# Side-chain replacements in a minibinder against phage tail assembly chaperone G

Target, phage tail assembly chaperone G from Vagococcus salmoninarum: MSKIKEFKLELFDEKTEGVETITVHKFVSTGDLYETIEVAERFENPELTFKEQIDTAMGVITSVFGGQKTSDGKKVDAKLIKERLSSEDFMTVAQEIIMIKTGQDPNWTPPVAN

Starting minibinder, 84 residues: GEVRALARANRRSFRKLRRLRRAARRAGPPRRPHYKSQFRRRHYKFYTRLEALDGSDPSPSARAAIRRAMREARRLWRAVMSEQ

The binder's second helix lies across a helical target surface that includes hydrophobic F50, M91, I98 and M99 and polar E44, Q53 and Q95. Together with the third helix, it also meets the target's C-terminal loop around W108, P110 and P111.

All structures, and the effect of every sequence change, are computed rather than measured. Each round alters the best design so far, called the parent. Residues belong to the binder unless assigned to the target.

## Round 1: R41I

The R41I variant's affinity is estimated to be far below the parent's. In helix 2, R41 lies against target A40, I98 and M99 and hydrogen-bonds to target Q95. Isoleucine is shorter and cannot make that bond, which may matter here, although the variant has no reliable pose to inspect.

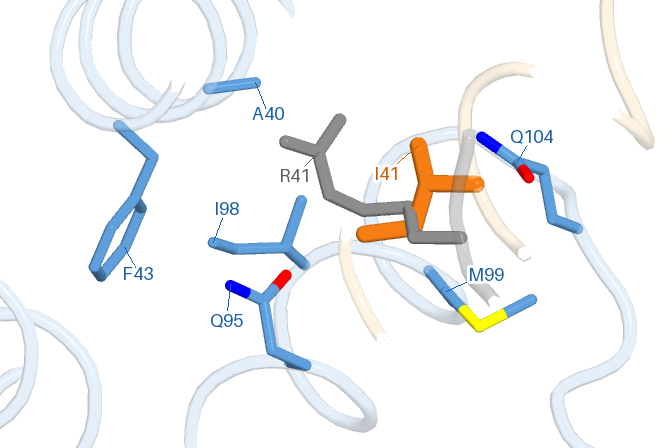
R41I, with the old side chain gray, the new one orange, and target residues including Q95, I98 and M99 blue. Here and below, any dashes link polar atoms that lie close in one sampled model; the text follows the consensus of the predictions, so the two can differ.

## Round 2: R41V and R74K

The predicted binding verdict on R41V with R74K is much worse. Valine removes the reach and polarity of R41, while lysine replaces a helix 3 arginine that contacts target P111, A113 and N114. The complex is too uncertain to show which loss matters.

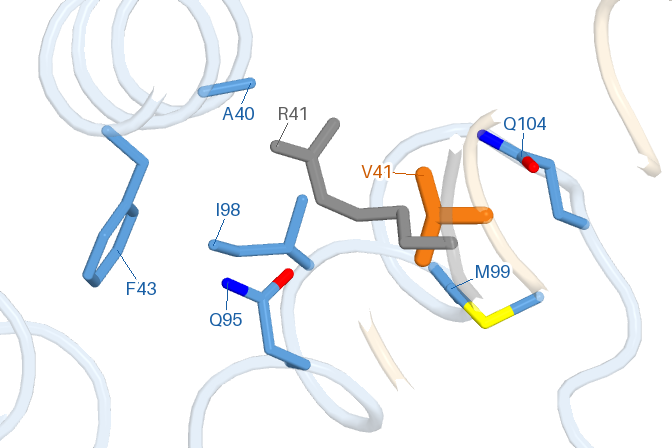
R41V beside target Q95, I98 and M99.

## Round 3: R40K

Grafting R40K onto the parent leaves its modelled grip about the same. R40, in helix 2, only grazes target P106, W108 and T109, and lysine makes no lasting contact, consistent with a peripheral position. The starting design remains the parent.

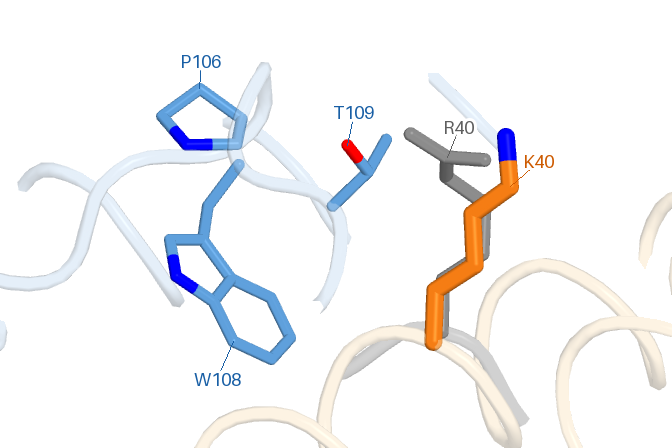
R40K near target P106, W108 and T109.

## Round 4: P30V, H34N and R40K

Predicted binding strength with P30V, H34N and R40K is higher than the parent's. In helix 2, N34 keeps the histidine's contacts with target F50 and M91 and adds a hydrogen bond to target Q53. Loop residue V30 and K40 make no steady contact, but K45 gains a salt bridge to target E44. The new polar pairings may explain the gain, though no replacement can be credited alone. All three carry forward.

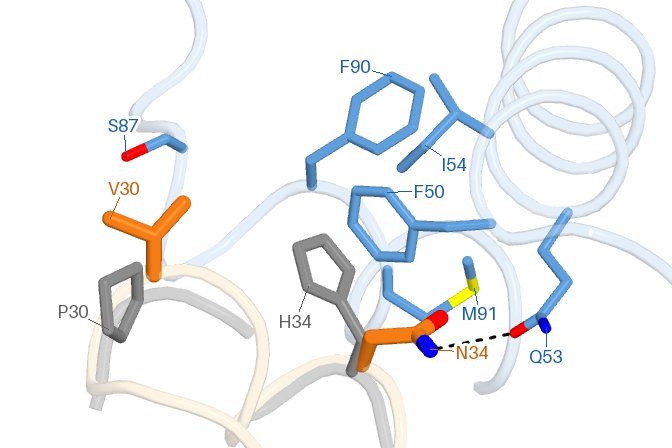
H34N and P30V with target F50, Q53, S87 and M91.

## Round 5: R31D and S37A

The estimated affinity of the R31D, S37A variant is lower than the parent's. Both helix 2 positions keep their partners, target F50 for 31 and target M91, T92 and Q95 for 37, while P33 loses target E88. Reversing a charge near an acidic surface may be unfavorable, but the contacts do not settle the cause.

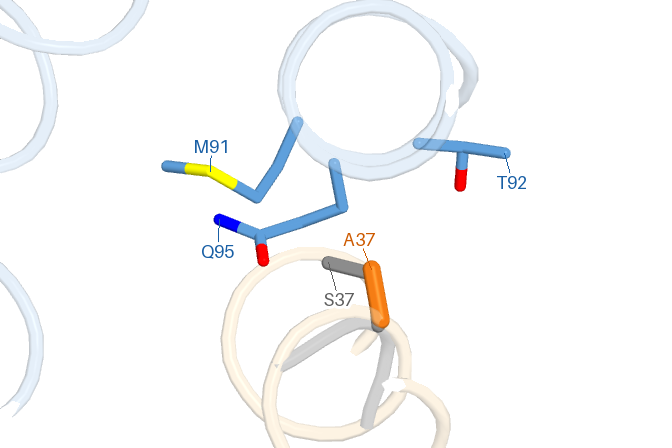
S37A beside target M91, T92 and Q95.

## Round 6: S37Y, Y44D and W77Y

With S37Y, Y44D and W77Y, predicted binding worsens sharply, and no dependable pose emerges. Tyrosine may be too large where S37 meets the target helix. Aspartate removes the Y44 ring from target M99, Q104 and W108 and brings negative charge near target D105. In helix 3, W77Y shrinks the ring resting on target T109 and P110.

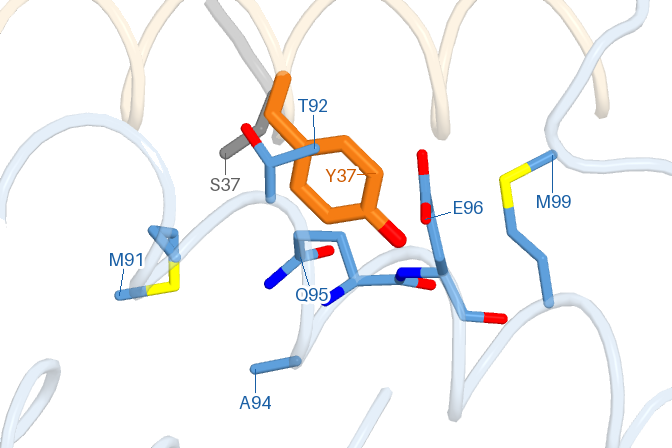
S37Y laid onto the parent's pose, near target M91, T92 and Q95.

## Round 7: S37G and R41I

Adding S37G and R41I to the parent improves its predicted grip. I41 gives up the hydrogen bond to target Q95 but keeps target I98 and M99, suitable partners for a hydrophobic side chain. G37 scarcely reaches the target, while V30 gains target F50 and P33 gains target M91 and T92.

R41I alone fares badly in round 1, so its effect appears to depend on context. Glycine may let the helix settle differently, or the round 4 replacements may accommodate isoleucine. Both replacements are kept.

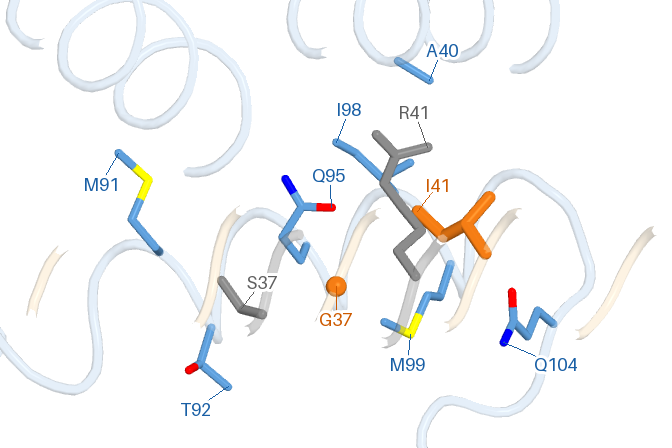
R41I and S37G with target Q95, I98 and M99.

## Round 8: Q38V, H43L and W77I

Computed binding strength for Q38V, H43L and W77I falls far below the parent's, with no trustworthy placement. In the parent, Q38 hydrogen-bonds to the backbone of target F43, H43 touches target P110, and W77 covers target W108, T109 and P110. Valine's side chain cannot form that bond and isoleucine lacks tryptophan's broad face, both plausible costs.

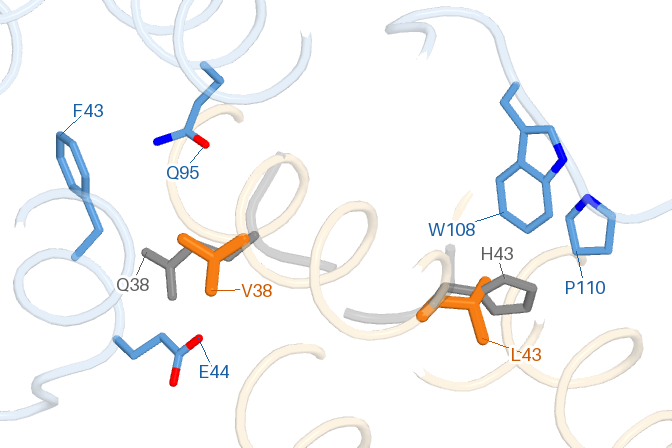
Q38V and H43L near target F43, E44, W108 and P110.

## Round 9: H43A

The H43A variant's affinity is estimated to exceed the parent's. Alanine gives up this helix 2 position's contact with target P110, but K40 gains a hydrogen bond to the backbone of target P106, and V30 reaches target S87. A small, helix-favoring residue may leave the target loop more room. H43A joins the parent.

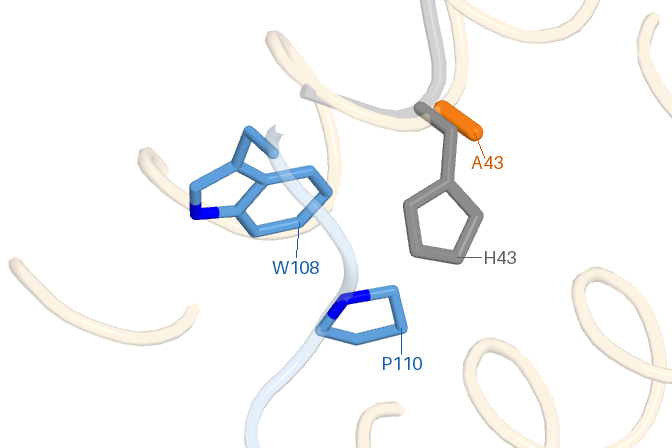
H43A beside target W108 and P110.

## Round 10: P33Q and W77Q

The computed binding verdict on P33Q with W77Q is much worse. Glutamines replace both the proline against target M91 and T92 and the tryptophan against the target loop. Losing nonpolar packing at both patches could explain this, but the variant's pose is unresolved.

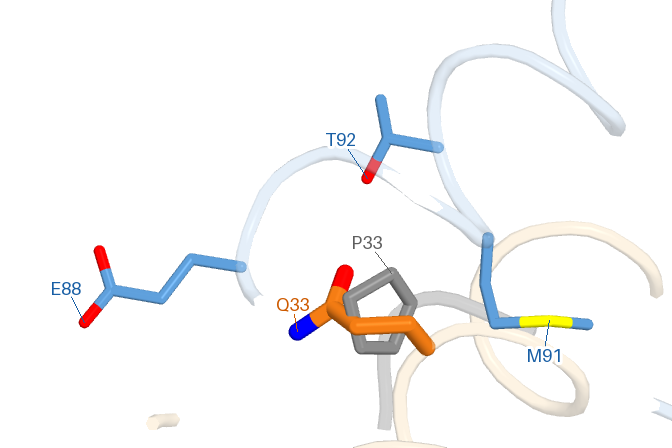
P33Q near target E88, M91 and T92.

## Round 11: V30H, R31W and P33K

Grafting V30H, R31W and P33K onto the parent greatly loosens its modelled grip. W31 extends beyond the arginine's partner, target F50, to target Q53, I54 and M91. However, H30 loses target F50, and K33 trades packing against target M91 and T92 for a hydrogen bond to the backbone of target E88. The added contacts apparently do not make up for the compact packing lost.

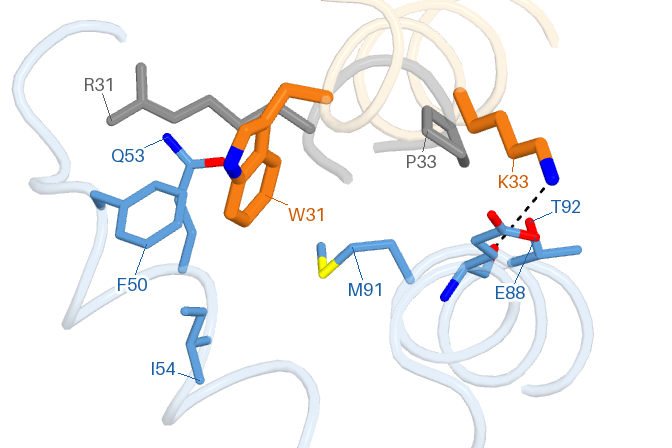
P33K and R31W with target F50, E88 and M91.

## Round 12: Y35F, I41L and R42E

Binding with Y35F, I41L and R42E, all in helix 2, is predicted to be far weaker than the parent's. Phenylalanine lacks the hydroxyl for Y35's hydrogen bond to target Q53, and leucine changes the shape facing target I98 and M99. R42E turns a salt bridge with target E44 into likely repulsion. No reliable structure separates these effects.

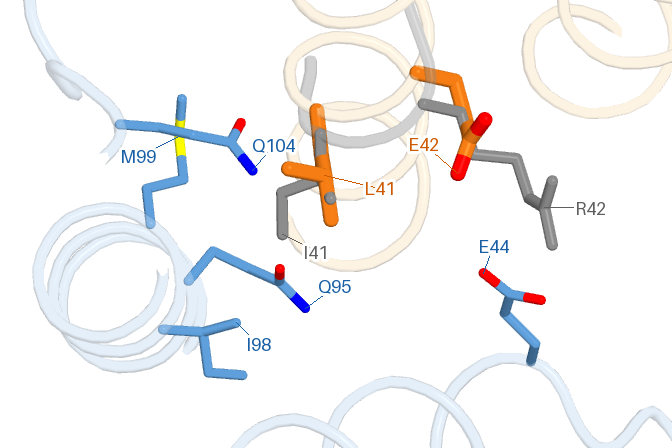
I41L and R42E near target E44, I98 and M99.

## Round 13: Q38Y and R74Y

Estimated affinity for Q38Y with R74Y is far lower than the parent's. Bulky rings replace the flexible glutamine bonded to the backbone of target F43 and the arginine lying against target P110. Either may fit poorly, although the variant cannot be placed with confidence.

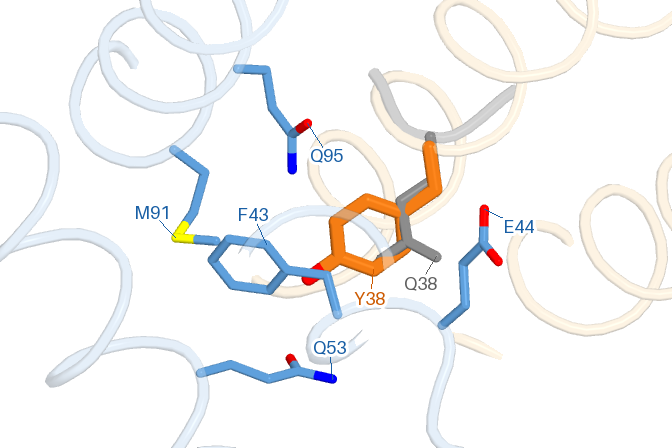
Q38Y beside target F43, E44 and Q53.

## Round 14: R31K, N34F and G55A

With R31K, N34F and G55A, predicted binding worsens greatly. K31 still meets target F50, and position 55 stays off the interface. F34 keeps target M91 and adds target F43, but forfeits the hydrogen bond N34 now makes to target Q95. P33 also leaves target M91 and T92, suggesting that the ring displaces the start of helix 2.

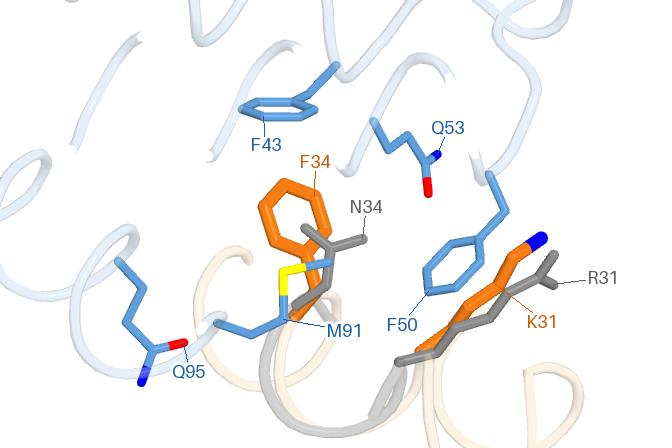
N34F and R31K with target F43, F50, M91 and Q95.

## Round 15: R26Q and P33A

Introducing R26Q and P33A leaves the predicted grip essentially unchanged. Position 26, in helix 1, makes no steady contact in either form. A33 only brushes target M91, T92 and Q95, so the proline's closer packing seems dispensable when its substitute is small. Neither replacement is kept.

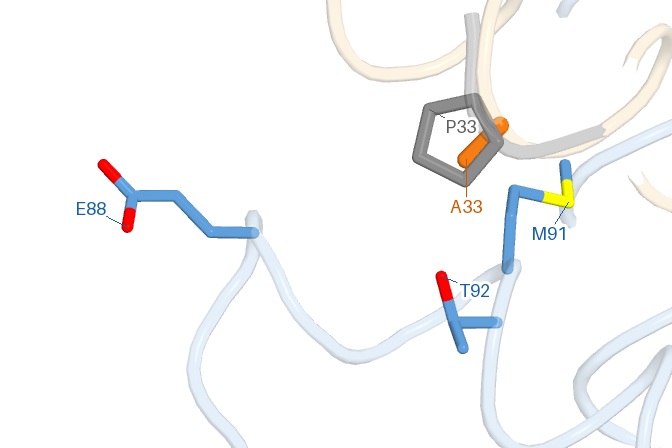
P33A near target E88, M91 and T92.

## Round 16: K36V, Y47W and A73L

Modelled binding strength with K36V, Y47W and A73L is higher than the parent's. In helix 2, W47 meets the same target residues as tyrosine, W108, P110 and P111, and R74 gains a hydrogen bond to the backbone of target P111. The larger ring may cover the prolines better. Positions 36 and 73 have no steady target contact before or after, but could act through the binder's fold. All three carry forward.

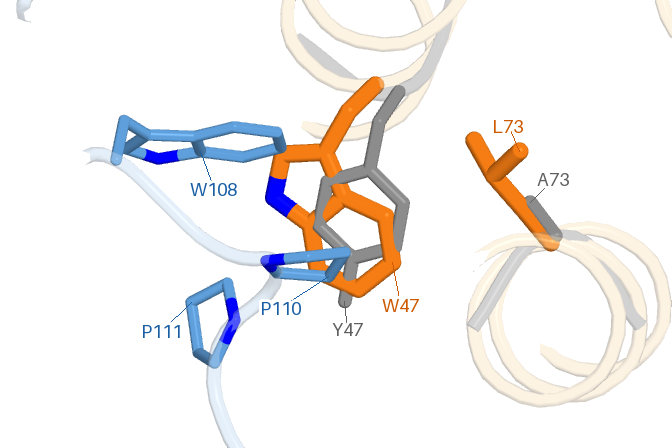
Y47W and A73L with target W108, P110 and P111.

## Round 17: P33E, I41R and Y44Q

The P33E, I41R, Y44Q variant has a lower estimated affinity than the parent. E33, R41 and Q44 form hydrogen bonds to target T92, Q95 and the D105 backbone, respectively. Yet positions 33 and 34 lose target M91, and position 44 no longer offers target W108 a ring. The new bonds may not repay the cost of removing polar groups from water.

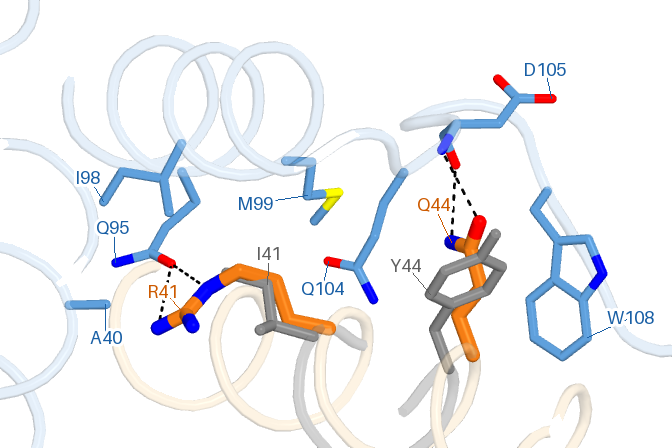
I41R and Y44Q near target Q95, M99, D105 and W108.

## Round 18: I41L, R74K and W77L

The predicted binding verdict on I41L, R74K and W77L is much worse, with no credible pose. L41 alters the branching beside target I98 and M99, K74 may not reproduce arginine's bond to target P111, and L77 offers the target loop less surface than tryptophan. Any of these could contribute.

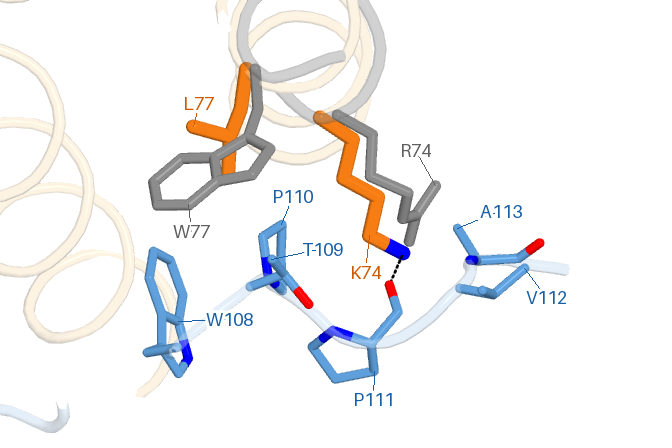
R74K and W77L along target W108 to A113.

## The resulting design

The best design comes from round 16 and is predicted to bind far better than the start, with a confidently modelled interface. It carries P30V, H34N, K36V, S37G, R40K, R41I, H43A, Y47W and A73L.

Final sequence: GEVRALARANRRSFRKLRRLRRAARRAGPVRRPNYVGQFKIRAYKFWTRLEALDGSDPSPSARAAIRRAMRELRRLWRAVMSEQ

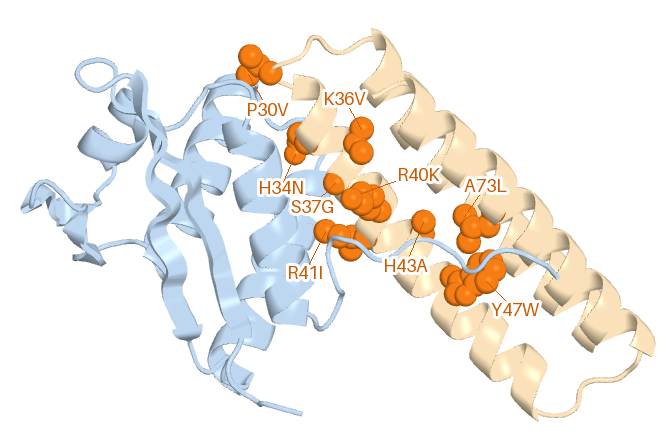
The final complex, with the target pale blue, the binder pale orange and side chains that differ from the start as orange spheres.

## What the target wants from a binder

Along the target's helices, the predictions favor compact side chains: V30 against target F50, proline or alanine at 33 near target M91, and I41 against target I98 and M99, the last only in designs that also carry G37. Polar partners border this packing, with N34 bonded to target Q95, Q38 to the backbone of target F43, and R42 to target E44.

At the target's proline-rich loop, they favor aromatic faces at Y44, W47 and W77, a small alanine at 43, and backbone hydrogen bonds from K40 and R74.

They disfavor bulky rings at 34, 37 and 38, long polar residues at 33, acidic residues at 31 and 42, and loss of Y44, R74 or W77. These cautions come from combined replacements, so individual blame is uncertain. Extra contacts alone are a poor guide to predicted affinity, and a replacement disfavored in one parent can be part of a gain in another.